The target is a CbrC family protein from Eubacteriales, possibly a single domain of it, and the binder is a 113-residue nanobody.

Target sequence: MIEKDDWRLRDDVEYLKNKEINPTDGEEITQYAKHLKKCIFCWEEVQDTPHQWWFIPEDLSCCICEECYNDFKELFNWKELDGYDIEWSQGDVKG

Starting nanobody: DVQLQASGGGSVQAGGSLRLSCVASQNDSPFLAVGWYRQVPGSQRERVALIFLTRIEYAGSVEGRFTISRDNAKNSIYLQMNNLKPEDSAVYYCRAALLTIYWGQGTQVTVSS

Predicted starting complex, target first:
Amino acid sequence: MIEKDDWRLRDDVEYLKNKEINPTDGEEITQYAKHLKKCIFCWEEVQDTPHQWWFIPEDLSCCICEECYNDFKELFNWKELDGYDIEWSQGDVKG
Amino acid sequence: DVQLQASGGGSVQAGGSLRLSCVASQNDSPFLAVGWYRQVPGSQRERVALIFLTRIEYAGSVEGRFTISRDNAKNSIYLQMNNLKPEDSAVYYCRAALLTIYWGQGTQVTVSS
Repeated sequence: MIEKDDWRLRDDVEYLKNKEINPTDGEEITQYAKHLKKCIFCWEEVQDTPHQWWFIPEDLSCCICEECYNDFKELFNWKELDGYDIEWSQGDVKG
Repeated sequence: DVQLQASGGGSVQAGGSLRLSCVASQNDSPFLAVGWYRQVPGSQRERVALIFLTRIEYAGSVEGRFTISRDNAKNSIYLQMNNLKPEDSAVYYCRAALLTIYWGQGTQVTVSS
């Protein structure tokens, strides 16, 4: 359970609400997205560790460590990038 | 500021092919996410194809018929569209992202039955 006054919850992360978030290997980040150095929530540094997942929005504006992703995914209503019709599969009929 | 110029649209008969191109006006750093979206009047813009880092994803309605590719040396993004159907008719927009999302101005694709 995460309190609304968690020290990681600042104004500069509010833009992340309702975004699609892509699970990404730390090795992929260090090789291909080198501008992403630290978790935007807790400032944990990105590591090239095969047992760590990182999470990146579509604009590659930041990265999120696995701990902060799990802590905040419900509060931010994050959706994994698995296609753009996820909302349809949850009961919306499109055709 | 980066400008994306989309081209390659036109009119074709159903079953035909088109190849869309999108060229960035600047080539400072390669975009890490690139994609193609389409929009029919009165509808929201929908994602058709995406390259995100090393992964490629397609909308189910175009999978197997469309192929996204890129040439970083030419700052270019492509969409090969095969076996076109009338429902593929739309304005197609390229999109590129690195910290900021940039959109092309669109290119019209019209598929006649």

Numbering runs sequentially along each chain, with no antibody scheme. The site on the target combines acidic residues, including Glu20, Glu28, Glu58 and Asp59, with greasier ones such as Tyr32, Ala33, Leu60 and Leu81. The nanobody meets it with all three CDR loops and its framework residue Arg47.

Every structure and verdict here comes from computer prediction, and none from an assay. Each mutant is compared with the template, the best design up to that point.

For binding to the target, is Leu53→Asp/Ile101→Phe a predicted upgrade or downgrade?

Result: A large downgrade. In CDR2, Leu53 rests against the target's Glu28, Ala33 and Leu60, while Ile101 in CDR3 lies against the target's Asp59. The mutant has no reliable docked structure. A carboxylate probably suits this greasy, acid-edged spot poorly, though either replacement could be responsible.

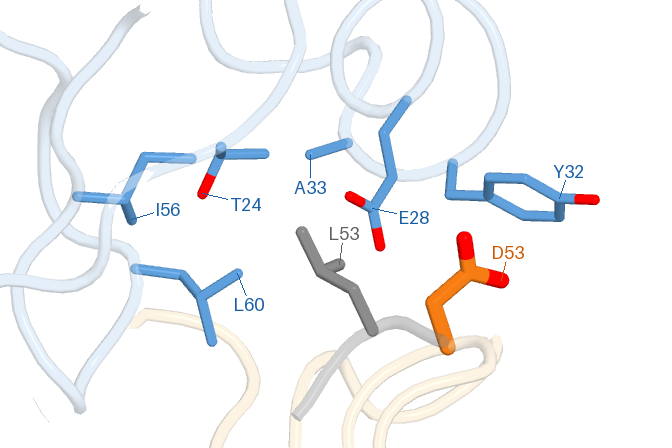
Leu53→Asp overlaid on the template's pose near the target's Glu28, Ala33 and Leu60, with the old side chain gray, the new one orange and target residues blue. These views use one predicted model apiece and draw its polar contacts as dashes; only those that persist from model to model count as bonds in the text.

What happens to predicted affinity when Ala59→Thr/Leu98→Ile is introduced?

Result: It falls sharply. Ala59 in CDR2 sits against the target's Tyr84, and Leu98 in CDR3 only grazes the target's His35 and Asp59. The mutant cannot be placed with confidence, and these modest contacts do not explain why.

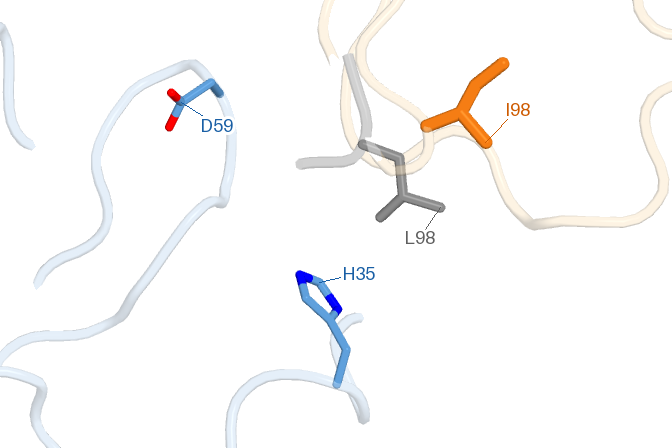
Leu98→Ile overlaid on the template's pose, by the target's His35 and Asp59.

Is modelled binding worse or better with Glu57→Ile/Ala59→Ile?

Result: Neither; it is about unchanged. In CDR2, Ile57 settles onto the target's Leu81 and Gly83, where glutamate only brushed Leu81, but Ile59 loses alanine's close fit with the target's Tyr84. The nanobody shifts and gains backbone hydrogen bonds to the target's Tyr84 and Ser89, with no net benefit.

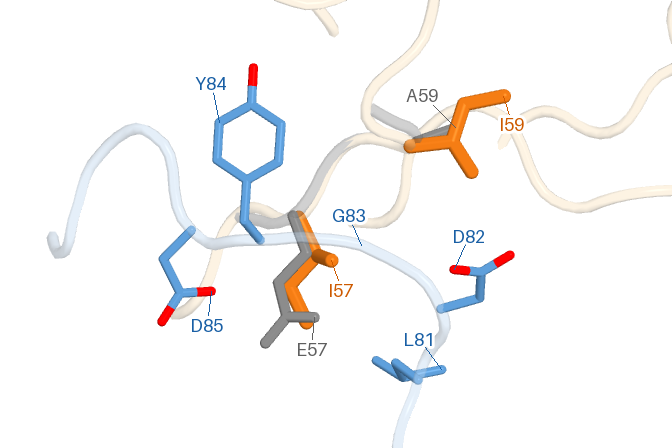
Glu57→Ile/Ala59→Ile by the target's Leu81, Gly83 and Tyr84, with the template overlaid on the new pose.

Which predicted bin fits Leu53→Val/Thr100→Ser: stronger binder, weaker binder or no change?

Result: No real change. Valine trades leucine's partners for the target's Tyr32, and Ser100 in CDR3 gives up a faint touch on the target's Asp59. The pose moves, costing the binder's Thr54 a backbone hydrogen bond to the target's Glu28. A smaller aliphatic residue seems tolerable at position 53.

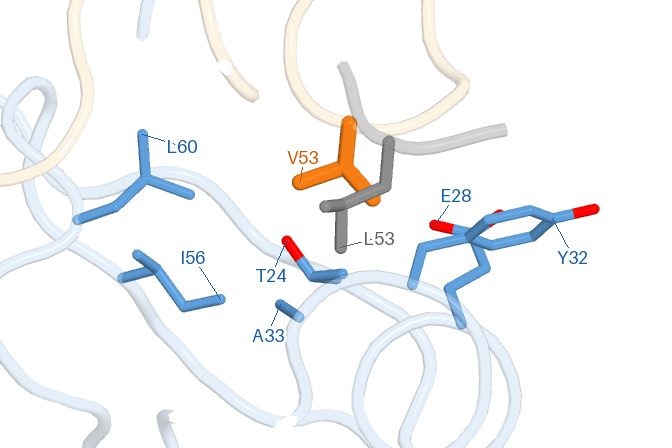
Leu53→Val among the target's Glu28, Tyr32, Ala33 and Leu60.

Could Leu50→Val/Leu53→Tyr give the binder a tighter predicted hold?

Result: No, a much looser one. Leu50 in CDR2 hardly reaches the target's Leu81, whereas Leu53 is well nestled, and the mutant finds no dependable pose. Tyrosine's bulk is the natural suspect, but the pair cannot be separated.

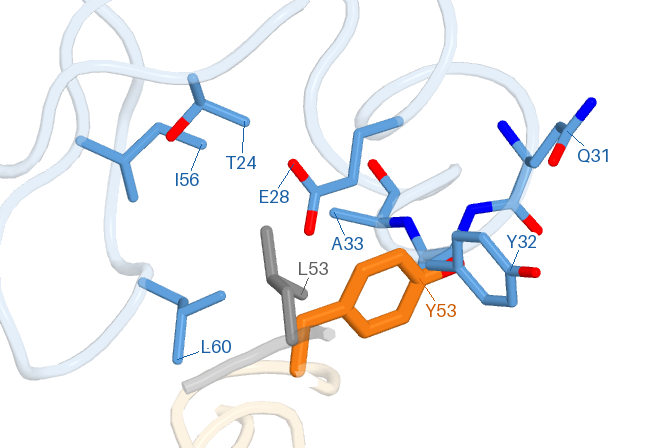
Leu53→Tyr overlaid on the template's pose, by the target's Glu28, Tyr32 and Leu60.

Is Leu53→Phe a predicted upgrade or downgrade?

Result: A large downgrade. Leucine's fit against the target's Glu28, Ala33 and Leu60 gives way to an uncertain complex. This lone replacement keeps the side chain hydrophobic, suggesting that size and shape matter too.

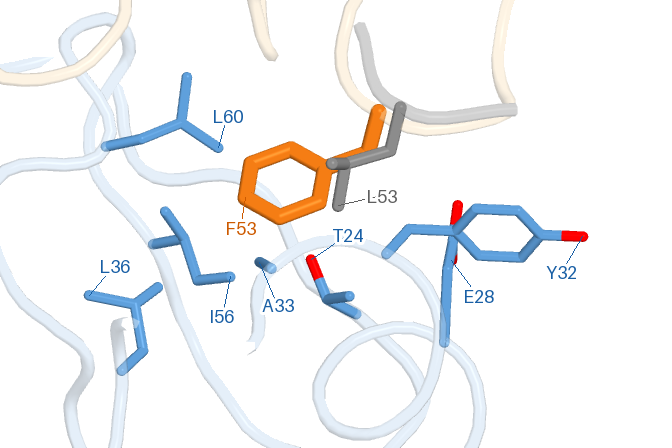
Leu53→Phe overlaid on the template's pose, by the target's Tyr32, Ala33 and Leu60.

What does Leu98→Phe/Leu99→Lys do to computed affinity?

Result: It holds roughly steady. Both new CDR3 side chains lean on the target's His35, which Leu98 only skimmed. Lys99 keeps leucine's hydrogen bond to the target's Asp59, which joins backbone to backbone and needs no particular side chain. The extra packing brings no evident reward.

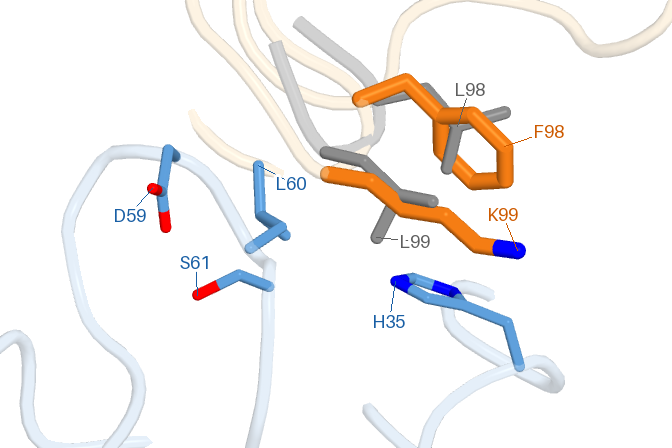
Leu98→Phe/Leu99→Lys beside the target's His35, Asp59 and Leu60.

Is predicted binding worse or better with Ala97→Asp/Leu99→Phe?

Result: Much worse. Ala97 in CDR3 lies at the fringe of the target's Glu58, Asp59 and Leu60, and Leu99 supplies the backbone bond to that Asp59. No convincing complex emerges. A new acid beside two others plausibly repels them, although the phenylalanine may contribute.

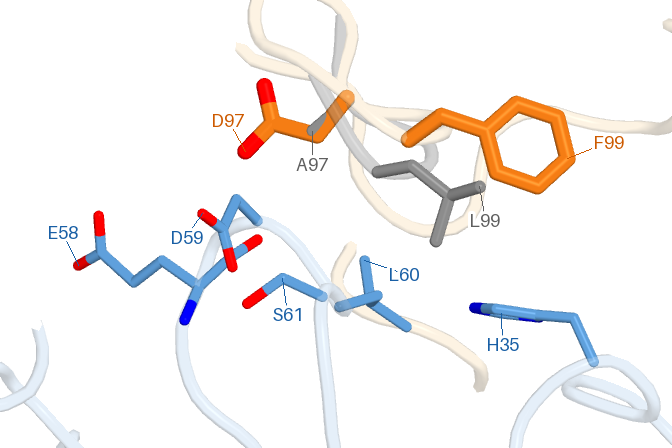
Ala97→Asp/Leu99→Phe overlaid on the template's pose, by the target's Glu58, Asp59 and Leu60.

Where does Ala33→Asn fall in the predictions: stronger binder, weaker binder or no change?

Result: A much stronger binder. In CDR1, alanine scarcely meets the target's Glu58 and Leu60. Asparagine reaches farther and hydrogen bonds to the backbone of that Glu58, which probably explains the gain: a short amide can anchor here without adding negative charge. This mutant becomes the template.

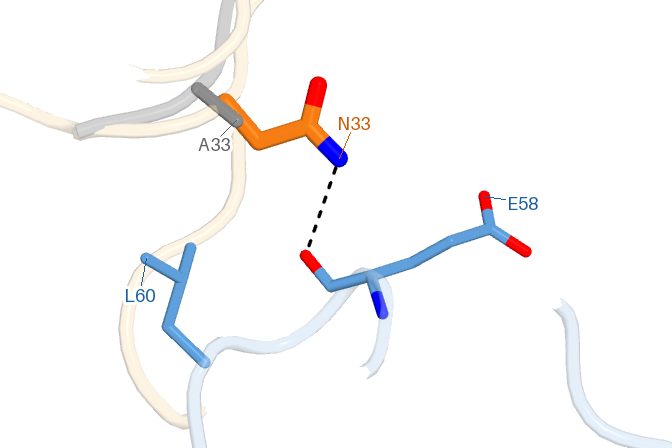
Ala33→Asn next to the target's Glu58 and Leu60.

Could Leu53→Ile/Glu57→Arg tighten the modelled hold?

Result: Yes, it is tighter. Isoleucine keeps leucine's contacts with the target's Glu28 and Leu60 and adds Tyr32. Arg57 still lies along the target's Leu81 and forms a salt bridge with Asp85, a sensible charge reversal on an acidic surface. Nearby, the binder's Arg55 pairs with the target's Asp25 and Glu28. The two replacements share the credit and both enter the template.

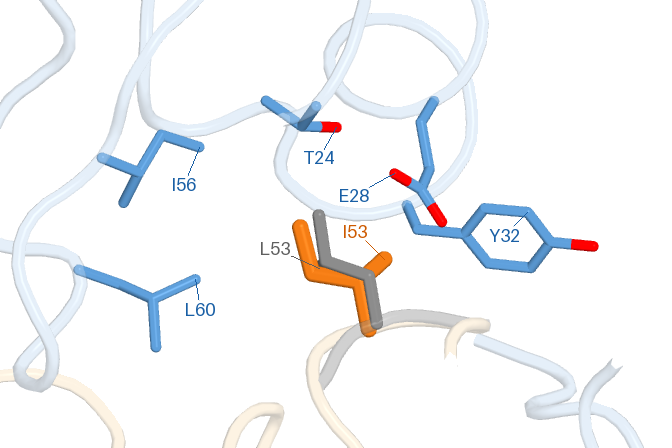
Leu53→Ile by the target's Glu28, Tyr32 and Leu60, with the previous design overlaid on the new pose.

Is Leu50→Gln/Arg55→Thr expected to upgrade or downgrade binding?

Result: An upgrade. Gln50 exchanges packing on the target's Leu81 for a hydrogen bond to Glu58. Thr55, also in CDR2, surrenders arginine's salt bridges to the target's Asp25 and Glu28 and makes only glancing contacts. The binder's Arg57 loses its bridge to the target's Asp85 but hydrogen bonds to Asn22. The new hydrogen bonds may outweigh the lost ion pairs, though neither replacement is tested alone. Both join the template.

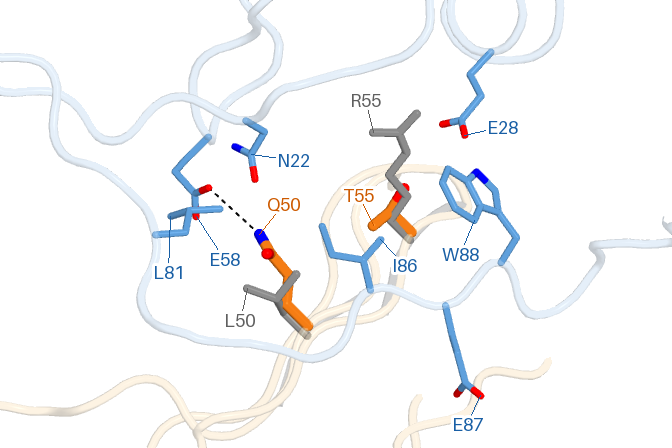
Leu50→Gln/Arg55→Thr among the target's Glu28, Glu58, Leu81 and Trp88.

How does predicted affinity respond to Thr54→Ile/Tyr58→Arg?

Result: It stays about level. In CDR2, Ile54 loses threonine's hydrogen bond to the target's Glu28, instead packing against Glu28, Tyr32 and Trp88 and making a backbone bond to Ser89. Arg58 forms salt bridges with the target's Asp85 and Glu87, where tyrosine made only light contact. Gains and losses may cancel, and the template stays.

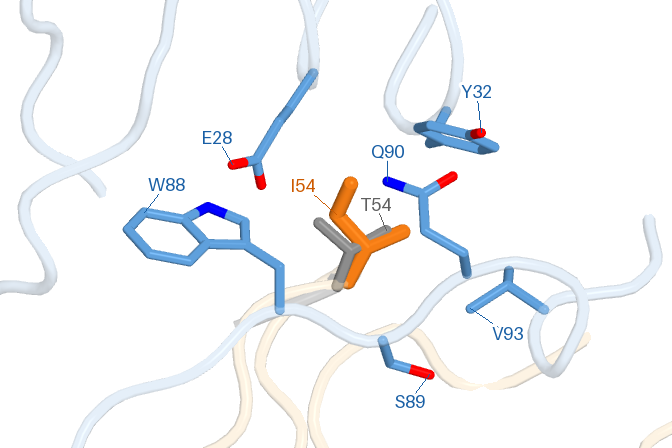
Thr54→Ile beside the target's Glu28, Tyr32, Trp88 and Ser89.

Is computed binding worse or better with Leu32→Trp/Ala59→Leu?

Result: Far worse. Leu32 in CDR1 sits against the target's Ala33 and Leu60, while the binder's Ala59 now only brushes the target's Gly83 and Tyr84. The mutant lacks a trustworthy pose. Tryptophan may overfill leucine's space, but the second replacement clouds that reading.

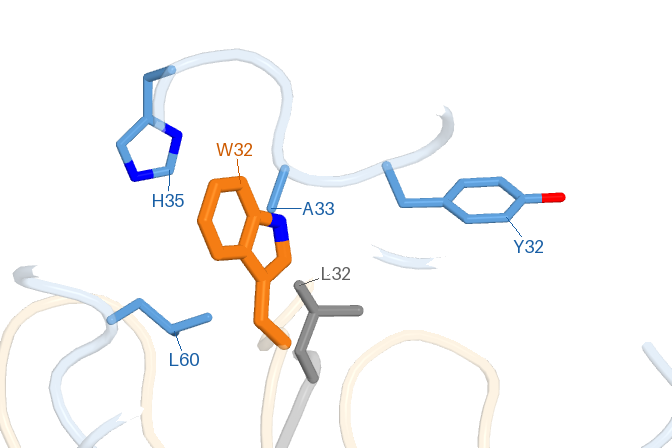
Leu32→Trp near the target's Tyr32, Ala33, His35 and Leu60.

Is Ile53→Glu/Arg57→Val a predicted stronger binder, weaker binder or no change?

Result: A much weaker binder, with no settled pose. Ile53 had covered the target's Tyr32 and Leu60, while Arg57 bonded to the target's Asn22 and stretched across Leu81, Tyr84 and Ile86. Glutamate is a poor match for a greasy patch, and valine has neither arginine's reach nor its hydrogen bond donors, so both may hurt.

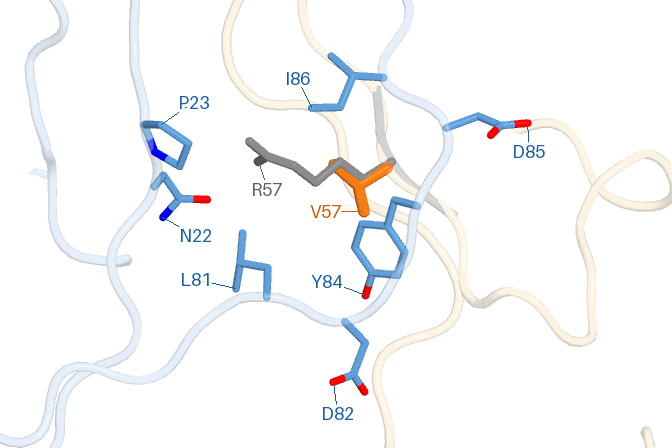
Arg57→Val overlaid on the template's pose, by the target's Asn22, Leu81, Tyr84 and Ile86.

Could Ile53→Phe give a tighter hold in the prediction?

Result: No, a far looser one. The ring keeps isoleucine's partners, the target's Tyr32 and Leu60, and adds the target's Glu28, Ala33 and Ile56. Those contacts alone do not explain the loss. Crowding is a possibility, consistent with the earlier phenylalanine and tyrosine mutants here.

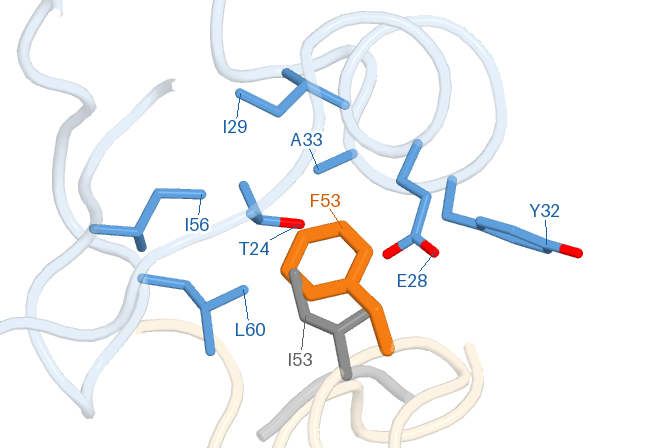
Ile53→Phe among the target's Glu28, Tyr32, Ala33, Ile56 and Leu60.

Does Leu98→Lys come out as a predicted upgrade or downgrade?

Result: A large downgrade. Leucine lightly touches the target's His35, Asp59 and Leu60; lysine skims only the last two and forms no salt bridge. So small a change in contacts leaves the drop unexplained, but a nearby acid evidently does not guarantee that a positive charge helps.

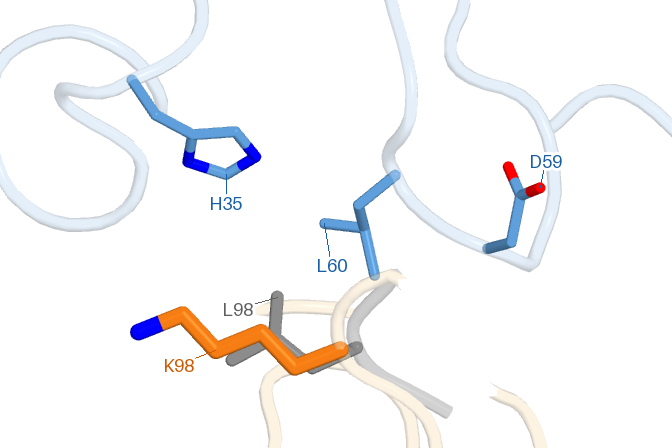
Leu98→Lys by the target's His35, Asp59 and Leu60.

What happens to modelled affinity with Leu32→Ile/Leu99→Pro?

Result: It falls steeply, and the docking becomes uncertain. Leu32 had rested on the target's Ala33 and Leu60, and Leu99 made the backbone bond to the target's Asp59. Proline has no backbone NH and restricts the loop, so it may disrupt that bond. Isoleucine's different branching could also matter.

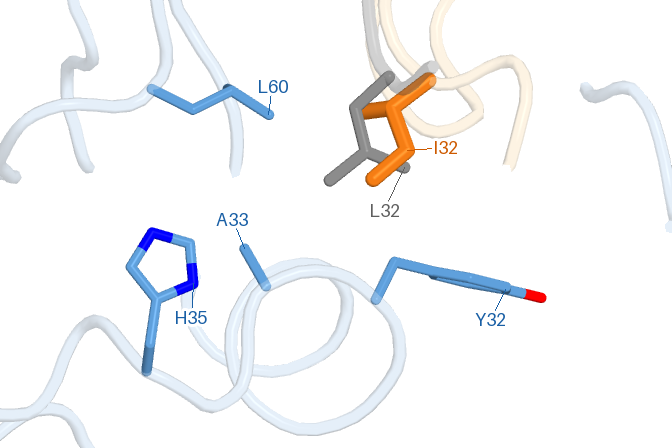
Leu32→Ile near the target's Tyr32, Ala33, His35 and Leu60.

The best design overall carries Ala33→Asn/Leu50→Gln/Leu53→Ile/Arg55→Thr/Glu57→Arg. It is predicted to bind far better than the starting nanobody, with a confidently modelled interface.

Final nanobody: DVQLQASGGGSVQAGGSLRLSCVASQNDSPFLNVGWYRQVPGSQRERVAQIFITTIRYAGSVEGRFTISRDNAKNSIYLQMNNLKPEDSAVYYCRAALLTIYWGQGTQVTVSS

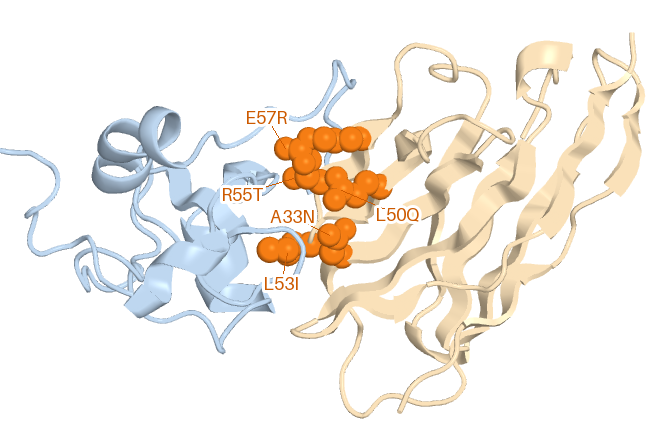
The final complex, with the target pale blue, the binder pale orange and the side chains that differ from the start as orange spheres.

What does this target want from a binder? The predictions favor hydrogen bond donors and well-placed positive charges around its Glu58. The binder's Asn33, the clearest single gain, bonds to that residue's backbone, Gln50 adds another hydrogen bond, and Arg47 and Arg95 supply salt bridges, with Arg47 also reaching the target's Glu20.

They also favor a close hydrophobic fit around the target's Leu60, provided by the binder's Leu32, Phe52 and a medium-sized aliphatic residue at 53. At the edges, the binder's Arg57 spans the target's Asn22, Leu81, Tyr84 and Ile86, and the binder's backbone at 56 and 99 pairs with the target's Glu87 and Asp59, respectively.

The predictions argue most clearly against phenylalanine at binder position 53 and lysine at 98. Paired replacements also cast suspicion on tyrosine or acids at 53, aspartate at 97, changes to Leu32 and proline at 99. Extra contacts and salt bridges do not reliably improve predicted binding, so the fit of each side chain appears to matter more than how much it touches.